# A minibinder against a Planctomycetota PDZ domain-containing protein

The starting design was an 88-residue minibinder, modelled with its strands and loops against a PDZ domain-containing protein from a Planctomycetota bacterium.

Target sequence, possibly one domain of the protein: MANPKGKTAKLLKDYVCILIDDLTGVDIGLFEFDPDSTLYCFILNADEQIYLRYGGRDDSSAEKYFNEDSLEEALEKGLALHKQYGASELEKTERPKPFFPRDYPEIAKDEIAKKKCVHCHHLGQARTILLQGQGKLDKMKDLWVYPAVERLGISLDVKTGLVVDDADGAAKDAGLKKKDVITKLEGHPVHTFGDLQYLLDKHPAASETLKLTMLRKDEQVEIEIKLDKWWRVTDIARRAGTHALEPFPEFWGKPLDKGDKRKLGIDENQFGLEVTKFWVKTNAQSAGLQPGDVVYEVDGTTDCEYTGNPVVWIRLNRKPGDSVTVKALRNGKKLEFSFKLKARPW

Starting binder sequence: DDFLDDDDIDVDDDFDVDVDVEDNDDEEVTIFIQKYGKFDPDLVKVKNNKEEIEKTLKKVRKKLKKHVGDYDVFLALPDGKAIPINLM

Folding the sequences together gives this model.
């Protein structure tokens, strides 16, 4: 996007363009965004009314929905919304309570001790630390900000960001079809994928349903997607807050592929994690767990619908001070280890 | 020690780091290197010796270069406590 061409360059002439690469002084209560982003854009007016959010990601790419085609559409939509705002045709939103990065204690202490730039991932980690220390961390909501639409079975065309490319799972069952154009989530207008993912983040984690409105062959269609208990949950590996999540990992490992699981008699849908690393003096290692062991069960659980990684399962389902029992294979023998879990060591 | 390949990494002489440890050459400490966006950390084991730890941290700093802001780095002590290390 450094050298826009044609229509994009023309559209940008109607904008005051601002780049912020240090979040220290930013009101993130107003400019709420995905902390797992590398780039995130707002289109707003001088009254600080946000027209739309542009950007968004999936589990594999922080920039999946960034491209010149979708930026052009976002810029066009922004100008149209500005015209509606000037004509008093848009409902104004109440400004949220200001919140700055230094309002997180973890960031405030770093700023005092050493002058540092604040990046997106610092916010995610600081939020987890704050909520966890208050006993208010909801592991099924607060770790899974800006949920991936793919978890619901929605595949979107990245050039447009809102045109359905494919549907499976819950979205297919609800009647979502290829070429549908998403226009609202729970009755709220959606102008970009960034808006869609933002609104999805605001949807209550405990909800059993999600309403989408779309255009299908020039007709407005509404569907209701059924949400399972874990509808926000995807691969945790990309989440900025995971480093500080308690309980602290007793071991790490690599998941076995299907062929290796088959050789060991482990079903392809079960846990199968080859232990590779330990933190210093973990209770798991003291109990006898070793590198090369293949963990296939934790506390009677051998598979999980929201993670294939038993370390992740432990961190989501247990607390510091809890005991867990893991079962592992070593040289064809079934072994069992029990140990207590710890808080983070810093 | 896969993270640091001796053939590719010199000590970063322009970077100062001072760790507060009591030398014990019979022990190892671990430098814990966690990239935002990854679950599994990189580990570098080093003798529990101030000079060796600081030398190794300088190599880590040089390998990370301008990307140091994408990582959390910790010195894991023999008792399991961690000291956050600022490489910026």
């Amino acid at each position: 996007m450094a050298n826009p061409k044609g229509k994009t360059a023309k559209l940008l002439k109607d904008y005051v363009c601002i780049l912020i690469d240090d979040l220290t002084g930013v009101d993130i209560g107003l400019f709420e965004f995905d902390p797992d982003s590398t780039l995130y854009c707002f289109i707003l007016n001088a009254d600080e009314q946000i027209y739309l959010r542009y950007g968004g990601r999936d589990d594999s790419s922080a920039e999946k929905y960034f491209n010149e085609d979708s930026l052009e559409e976002a810029l066009e939509k922004g100008l149209a919304l500005h015209k509606q705002y000037g004509a008093s045709e848009l409902e104004k939103t109440e400004r949220p309570k200001p919140f700055f990065p230094r309002d997180y204690p973890e960031i405030a202490k770093d700023e005092i001790a050493k002058k540092k730039c604040v990046h997106c991932h610092h916010l995610g980690q600081a939020r987890t630390i704050l909520l966890q220390g208050q006993g208010k961390l909801d592991k099924m909501k607060d770790l899974w900000v800006y949920p991936a639409v793919e978890r619901l079975g929605i595949s979107l065309d990245v050039k447009t960001g809102l045109v359905v490319d494919d549907a499976d799972g819950a979205a297919k069952d609800a009647g979502l079809k290829k070429k549908d154009v998403i226009t609202k989530l729970e009755g709220h207008p959606v102008h970009t994928f960034g808006d869609l993912q933002y609104l999805l983040d605001k949807h209550p984690a405990a909800s059993e349903t999600l309403k989408l409105t779309m255009l299908r062959k020039d007709e407005q269609v509404e569907i209701e997607i059924k949400l399972d208990k874990w509808w926000r949950v995807t691969d945790i590996a990309r989440r900025a807050g995971t480093h500080a999540l308690e309980p602290f990992p007793e071991f790490w490992g690599k998941p076995l592929d299907k062929g290796d699981k088959r050789k060991l008699g482990i079903d392809e849908n079960q846990f199968g994690l080859e232990v590779t690393k330990f933190w210093v003096k973990t209770n798991a290692q003291s109990a006898g767990l070793q590198p090369g062991d293949v963990v296939y069960e934790v506390d009677g659980t051998t598979d999980c619908e929201y993670t294939g990684n038993p370390v992740v399962w432990i961190r989501l389902n247990r607390k510091p001070g809890d005991s867990v029992t893991v079962k592992a294979l070593r040289n064809g023998k079934k072994l069992e280890f029990s140990f207590k879990l710890k808080a983070r060591p810093w | 020690d896969d993270f640091l390949d001796d053939d590719d990494i010199d000590v970063d002489d322009d970077f100062d780091v001072d760790v507060d440890v009591e030398d014990n050459d019979d022990e190892e400490v671990t430098i814990f290197i966690q990239k935002y966006g990854k679950f599994d950390p990189d580990l570098v084991k080093v003798k529990n010796n101030k000079e060796e730890i600081e030398k190794t941290l300088k190599k880590v700093r040089k390998k990370l270069k301008k990307h140091v802001g994408d990582y959390d780095v910790f010195l894991a002590l023999p008792d399991g406590k961690a000291i956050p290390i600022n490489l910026m």

Much of the interface involved three target tryptophans. Binder residues F32, F39 and P41 lay against W252; F32, A76 and A82 against W279; and F74, A82 and P84 against W346. The binder's Q34 and Y36 met the target's helical H243, and Y36 also hydrogen-bonded to target Q125.

All structures, and all judgments of whether a mutation strengthened, weakened or preserved binding, came from computation rather than measurement. Each trial mutated the best design so far, called the parent, and was compared with it.

## 1. T30W

Predicted binding was essentially unchanged by T30W, in the binder's first strand. The threonine had only grazed target V280, whereas the larger tryptophan rested against it. This added hydrophobic contact brought no evident benefit, and T30 was retained.

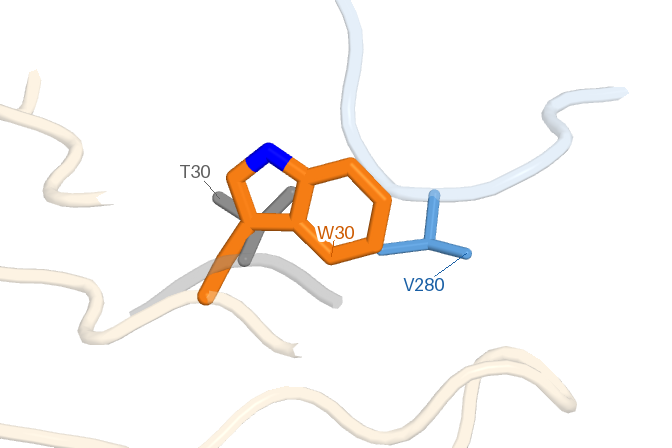
T30W beside target V280, with the old side chain in gray, the new one in orange and target residues in blue. Only one of the repeated predictions is pictured each time, with dashes for its possible hydrogen bonds; the text follows the consensus of the predictions, so the two can differ.

## 2. F74L

F74L, in the third strand, made a better predicted binder. The phenylalanine had contacted target W346, and the leucine reached both W346 and W279. A smaller, branched side chain may fit between these two rings more easily than a rigid phenyl group.

A backbone hydrogen bond also formed between binder G37 and target A237, but it had appeared with T30W too, without a gain. F74L was carried forward.

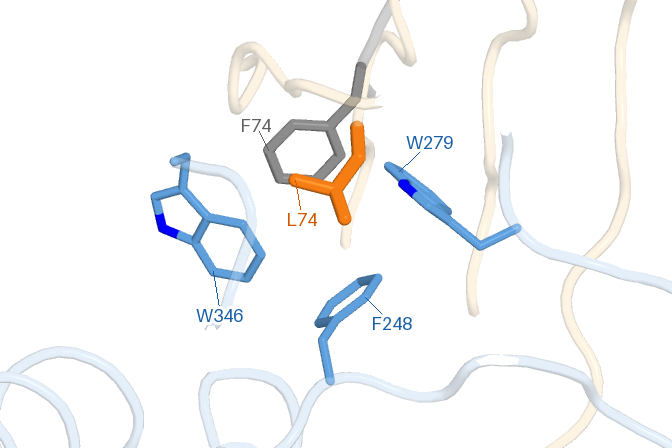
F74L with target residues F248, W279 and W346.

## 3. D72E

Computed binding held about level with D72E, also in the third strand. The aspartate had hydrogen-bonded to target Q125 and H243. The longer glutamate kept the bond and the packing with H243 but lost the bond to Q125, apparently at little cost. The parent kept D72.

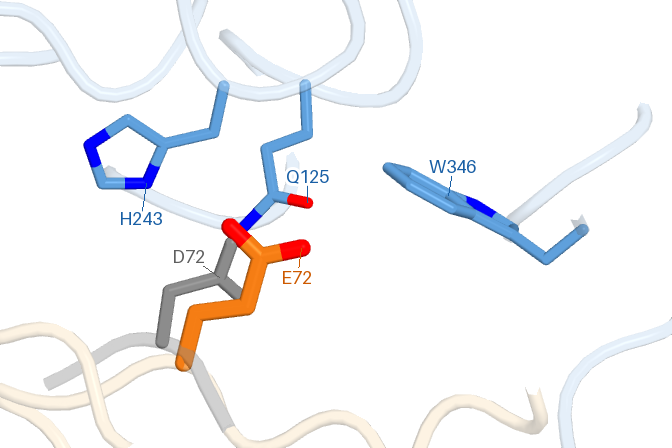
D72E with target residues Q125, H243 and W346.

## 4. F39D

The loop mutation F39D was predicted to be harmless. The phenylalanine had covered a hydrophobic patch of target W252, V311 and V312, while the aspartate only brushed target A237, W252, P255 and N309. Giving up such packing would ordinarily be costly, and the contacts do not explain the tolerance. The mutation was not kept.

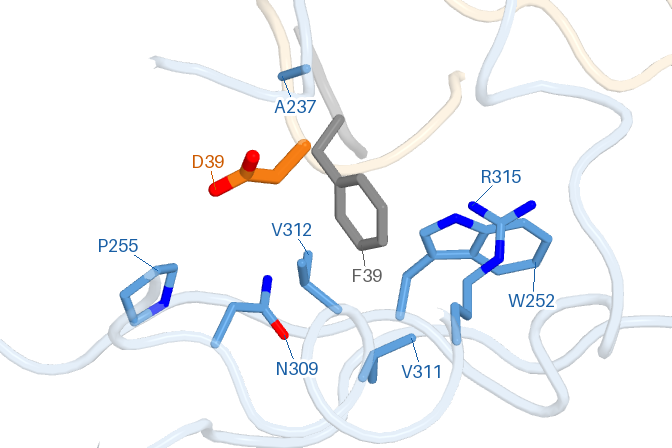
F39D among target residues including A237, W252, V311 and V312.

## 5. G69F

With G69F, the design was neither a better nor a poorer predicted binder. This loop position kept its backbone hydrogen bond to target H121, and the new ring settled against target H119. There seemed to be room for a large side chain but little reward for it, and glycine stayed.

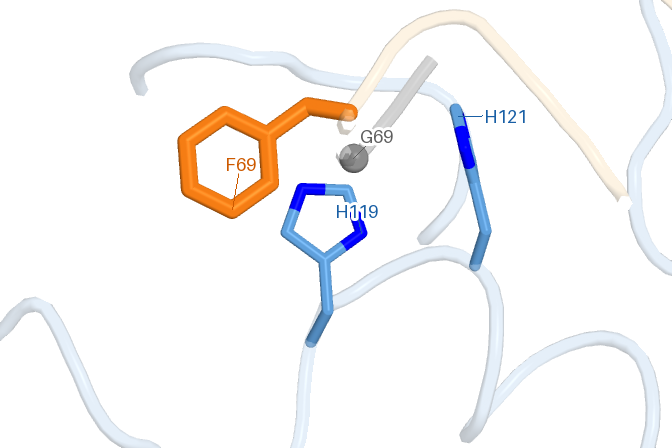
G69F near the target histidines H119 and H121.

## 6. Q34F

Computed binding went up with Q34F, in the first strand. The glutamine had lain against target H243; the phenylalanine preserved that contact and added one with target W252. An aromatic ring probably suits the space between these two ring systems better than a polar amide, which is costly to remove from water. Q34F joined F74L in the parent.

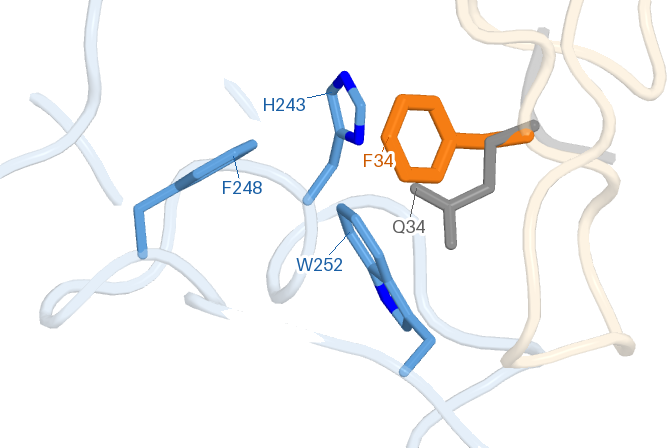
Q34F with target residues H243, F248 and W252.

## 7. D72R

Reversing a third-strand charge with D72R left predicted binding about the same. In this parent, the aspartate hydrogen-bonded to target Q125 and leaned on target H243. The arginine stayed against H243 and bonded to it in place of Q125. Both partners can donate or accept hydrogen bonds, which may explain why either charge was tolerated. D72 remained.

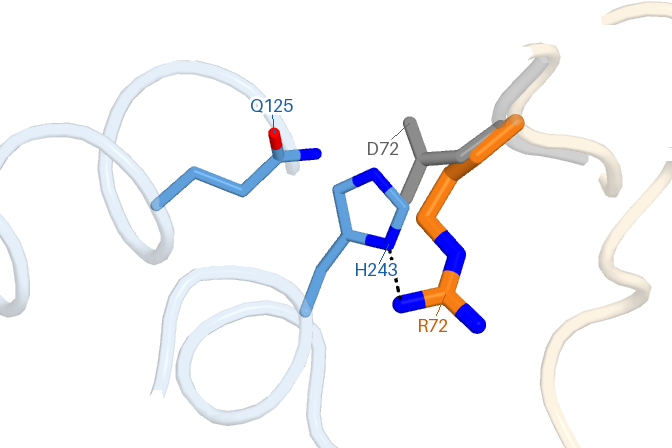
D72R beside target Q125 and H243.

## 8. F39D

F39D, tried again on the parent that now carried F34, made no appreciable difference to computed binding. The loop lost its packing against target W252, V311 and V312, and the aspartate came close to the like charge of target D235. Both changes look unfavorable, so the contacts leave this result unexplained. The parent kept F39.

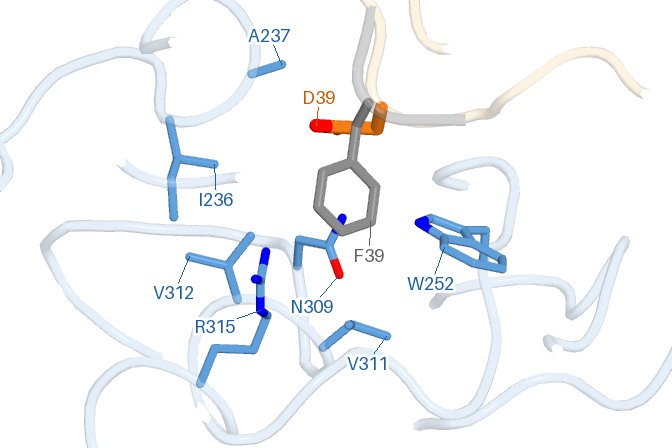
F39D with target residues including I236, W252, V311 and V312.

## 9. D72E

Repeated on the newer parent, D72E was predicted to be neutral. This time the glutamate reproduced both of the aspartate's interactions, the hydrogen bond to target Q125 and the contact with target H243. Binder Y36 also gained a contact with target R239. The extra methylene appeared easy to accommodate, but the mutation was not adopted.

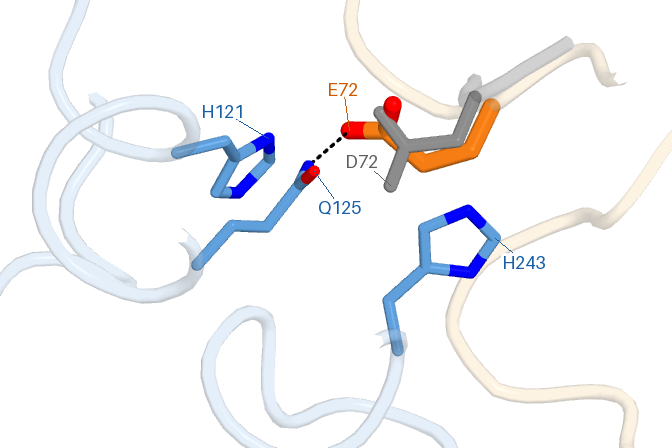
D72E with target residues H121, Q125 and H243.

## 10. A82E

A82E, in the fourth strand, gave a far poorer predicted binder. The alanine had nestled among target W279, P345 and W346, with a hydrogen bond between its backbone and that of P345. The mutant could not be placed reliably on the target, so its contacts are unknown. A long, charged side chain probably could not fit this snug, nonpolar site without disturbing the backbone pairing. The mutation was discarded.

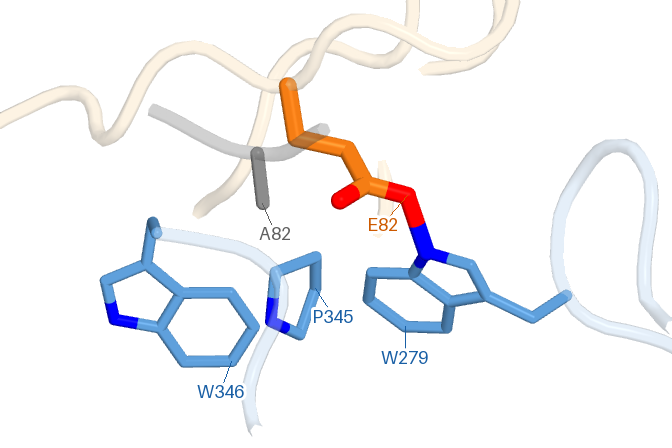
A82E with target residues W279, P345 and W346.

## 11. K38M

Predicted binding hardly moved with the loop mutation K38M. Lysine and methionine each made only glancing contact with target A237, suggesting that this side chain contributed little. Elsewhere, binder Y36 gained hydrogen bonds to the backbones of target D36 and R238, while binder Y36 and G69 both lost their contacts with target H121. K38 was retained.

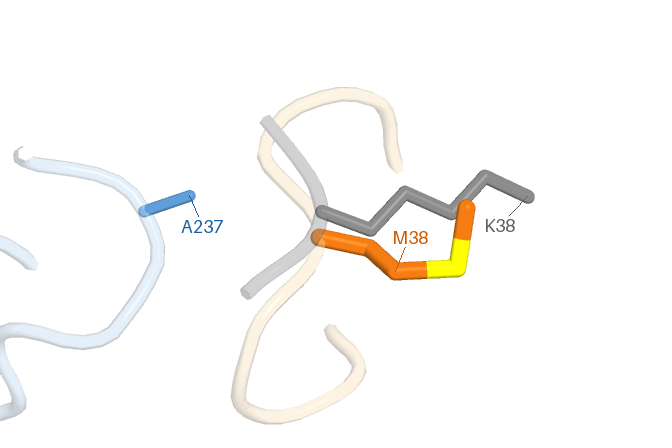
K38M beside target A237.

## 12. G69Q

G69Q was predicted to be neither helpful nor harmful. The glutamine made the same backbone hydrogen bond to target H121 as the glycine. Such a bond needs no particular side chain, which would account for the similar results with glycine, phenylalanine and glutamine in this loop. The parent was unchanged.

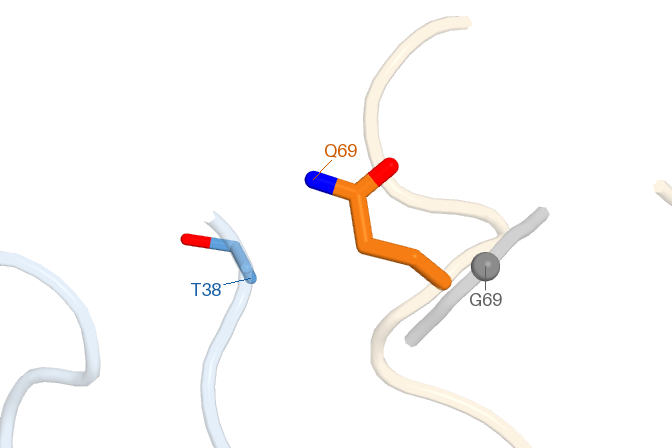
G69Q shown with target T38.

## 13. Y36E

Computed binding stayed near the parent's after the loop mutation Y36E. The tyrosine had touched target H121 and A240 and hydrogen-bonded to target Q125. The glutamate instead formed a salt bridge with target R57 and lay against target R238.

Other contacts shifted too. Binder D70 and Y71 replaced G69 at target H121, binder D40 bonded to the backbone of target G253, and binder D72 lost its bond to Q125. Gains and losses may have roughly cancelled, and Y36 stayed.

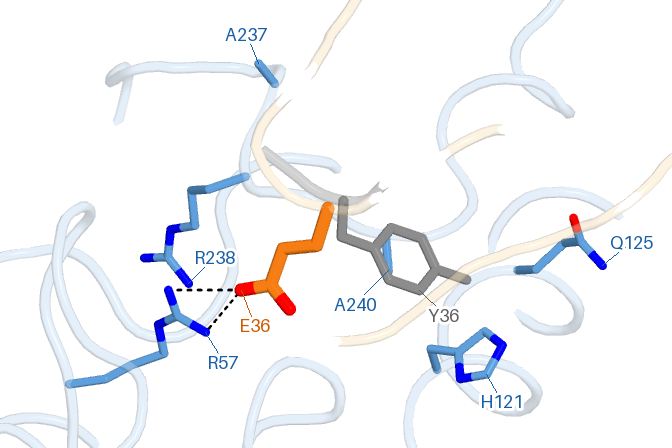
Y36E among target residues including R57, H121, Q125 and R238.

## 14. F39L

F39L produced a comparable predicted binder and was not carried forward. The leucine exchanged the phenylalanine's packing against target W252, V311 and V312 for contacts with target I236 and A237, plus a backbone hydrogen bond to W252. Binder F32 also reached target V280. Together with the aspartate results, this suggests that the loop did not depend on an aromatic ring here.

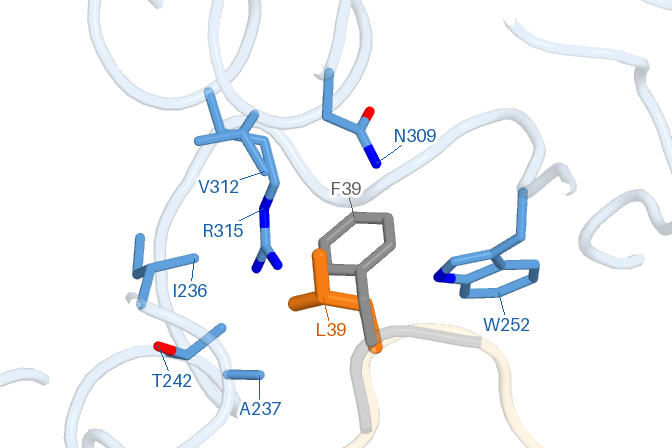
F39L with target residues including I236, A237, W252 and V312.

## The final design

The best design carried F74L and Q34F. It was a far better predicted binder than the starting design, and its interface was modelled with confidence.

Final binder sequence: DDFLDDDDIDVDDDFDVDVDVEDNDDEEVTIFIFKYGKFDPDLVKVKNNKEEIEKTLKKVRKKLKKHVGDYDVLLALPDGKAIPINLM

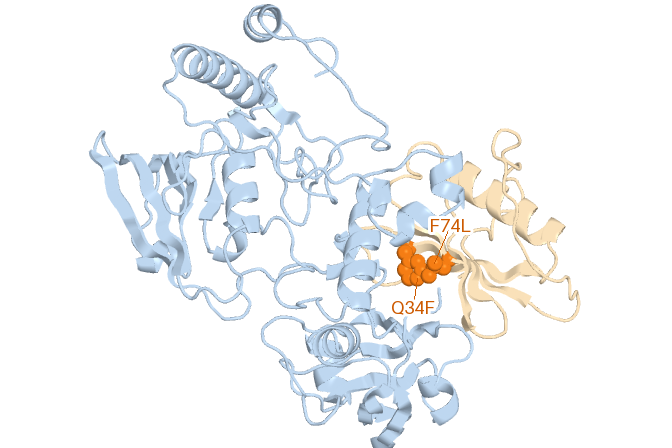
The whole final complex, with the target in pale blue, the binder in pale orange and the side chains changed by Q34F and F74L as orange spheres.

## What this target wants from a binder

The predictions favored hydrophobic side chains on the binder's strands, fitted to the target's aromatic rings. Phenylalanine at position 34 bridged target H243 and W252. Leucine was preferred to phenylalanine at 74, where in the final model it touched target H243, F248, W279 and W346. Binder F32, A76 and P84 completed this surface but were never varied.

At binder position 82, the predictions strongly favored alanine over glutamate. A small, nonpolar residue looks safest beside target W279, P345 and W346. Bulk and charge are best avoided there, although one mutation could not separate their effects.

Binder position 72 accepted hydrogen-bonding side chains of either charge, and positions 30, 36, 38, 39 and 69 tolerated every replacement tried. Extra contacts alone were not enough: predicted binding improved where a nonpolar strand residue came to span two of the target's rings.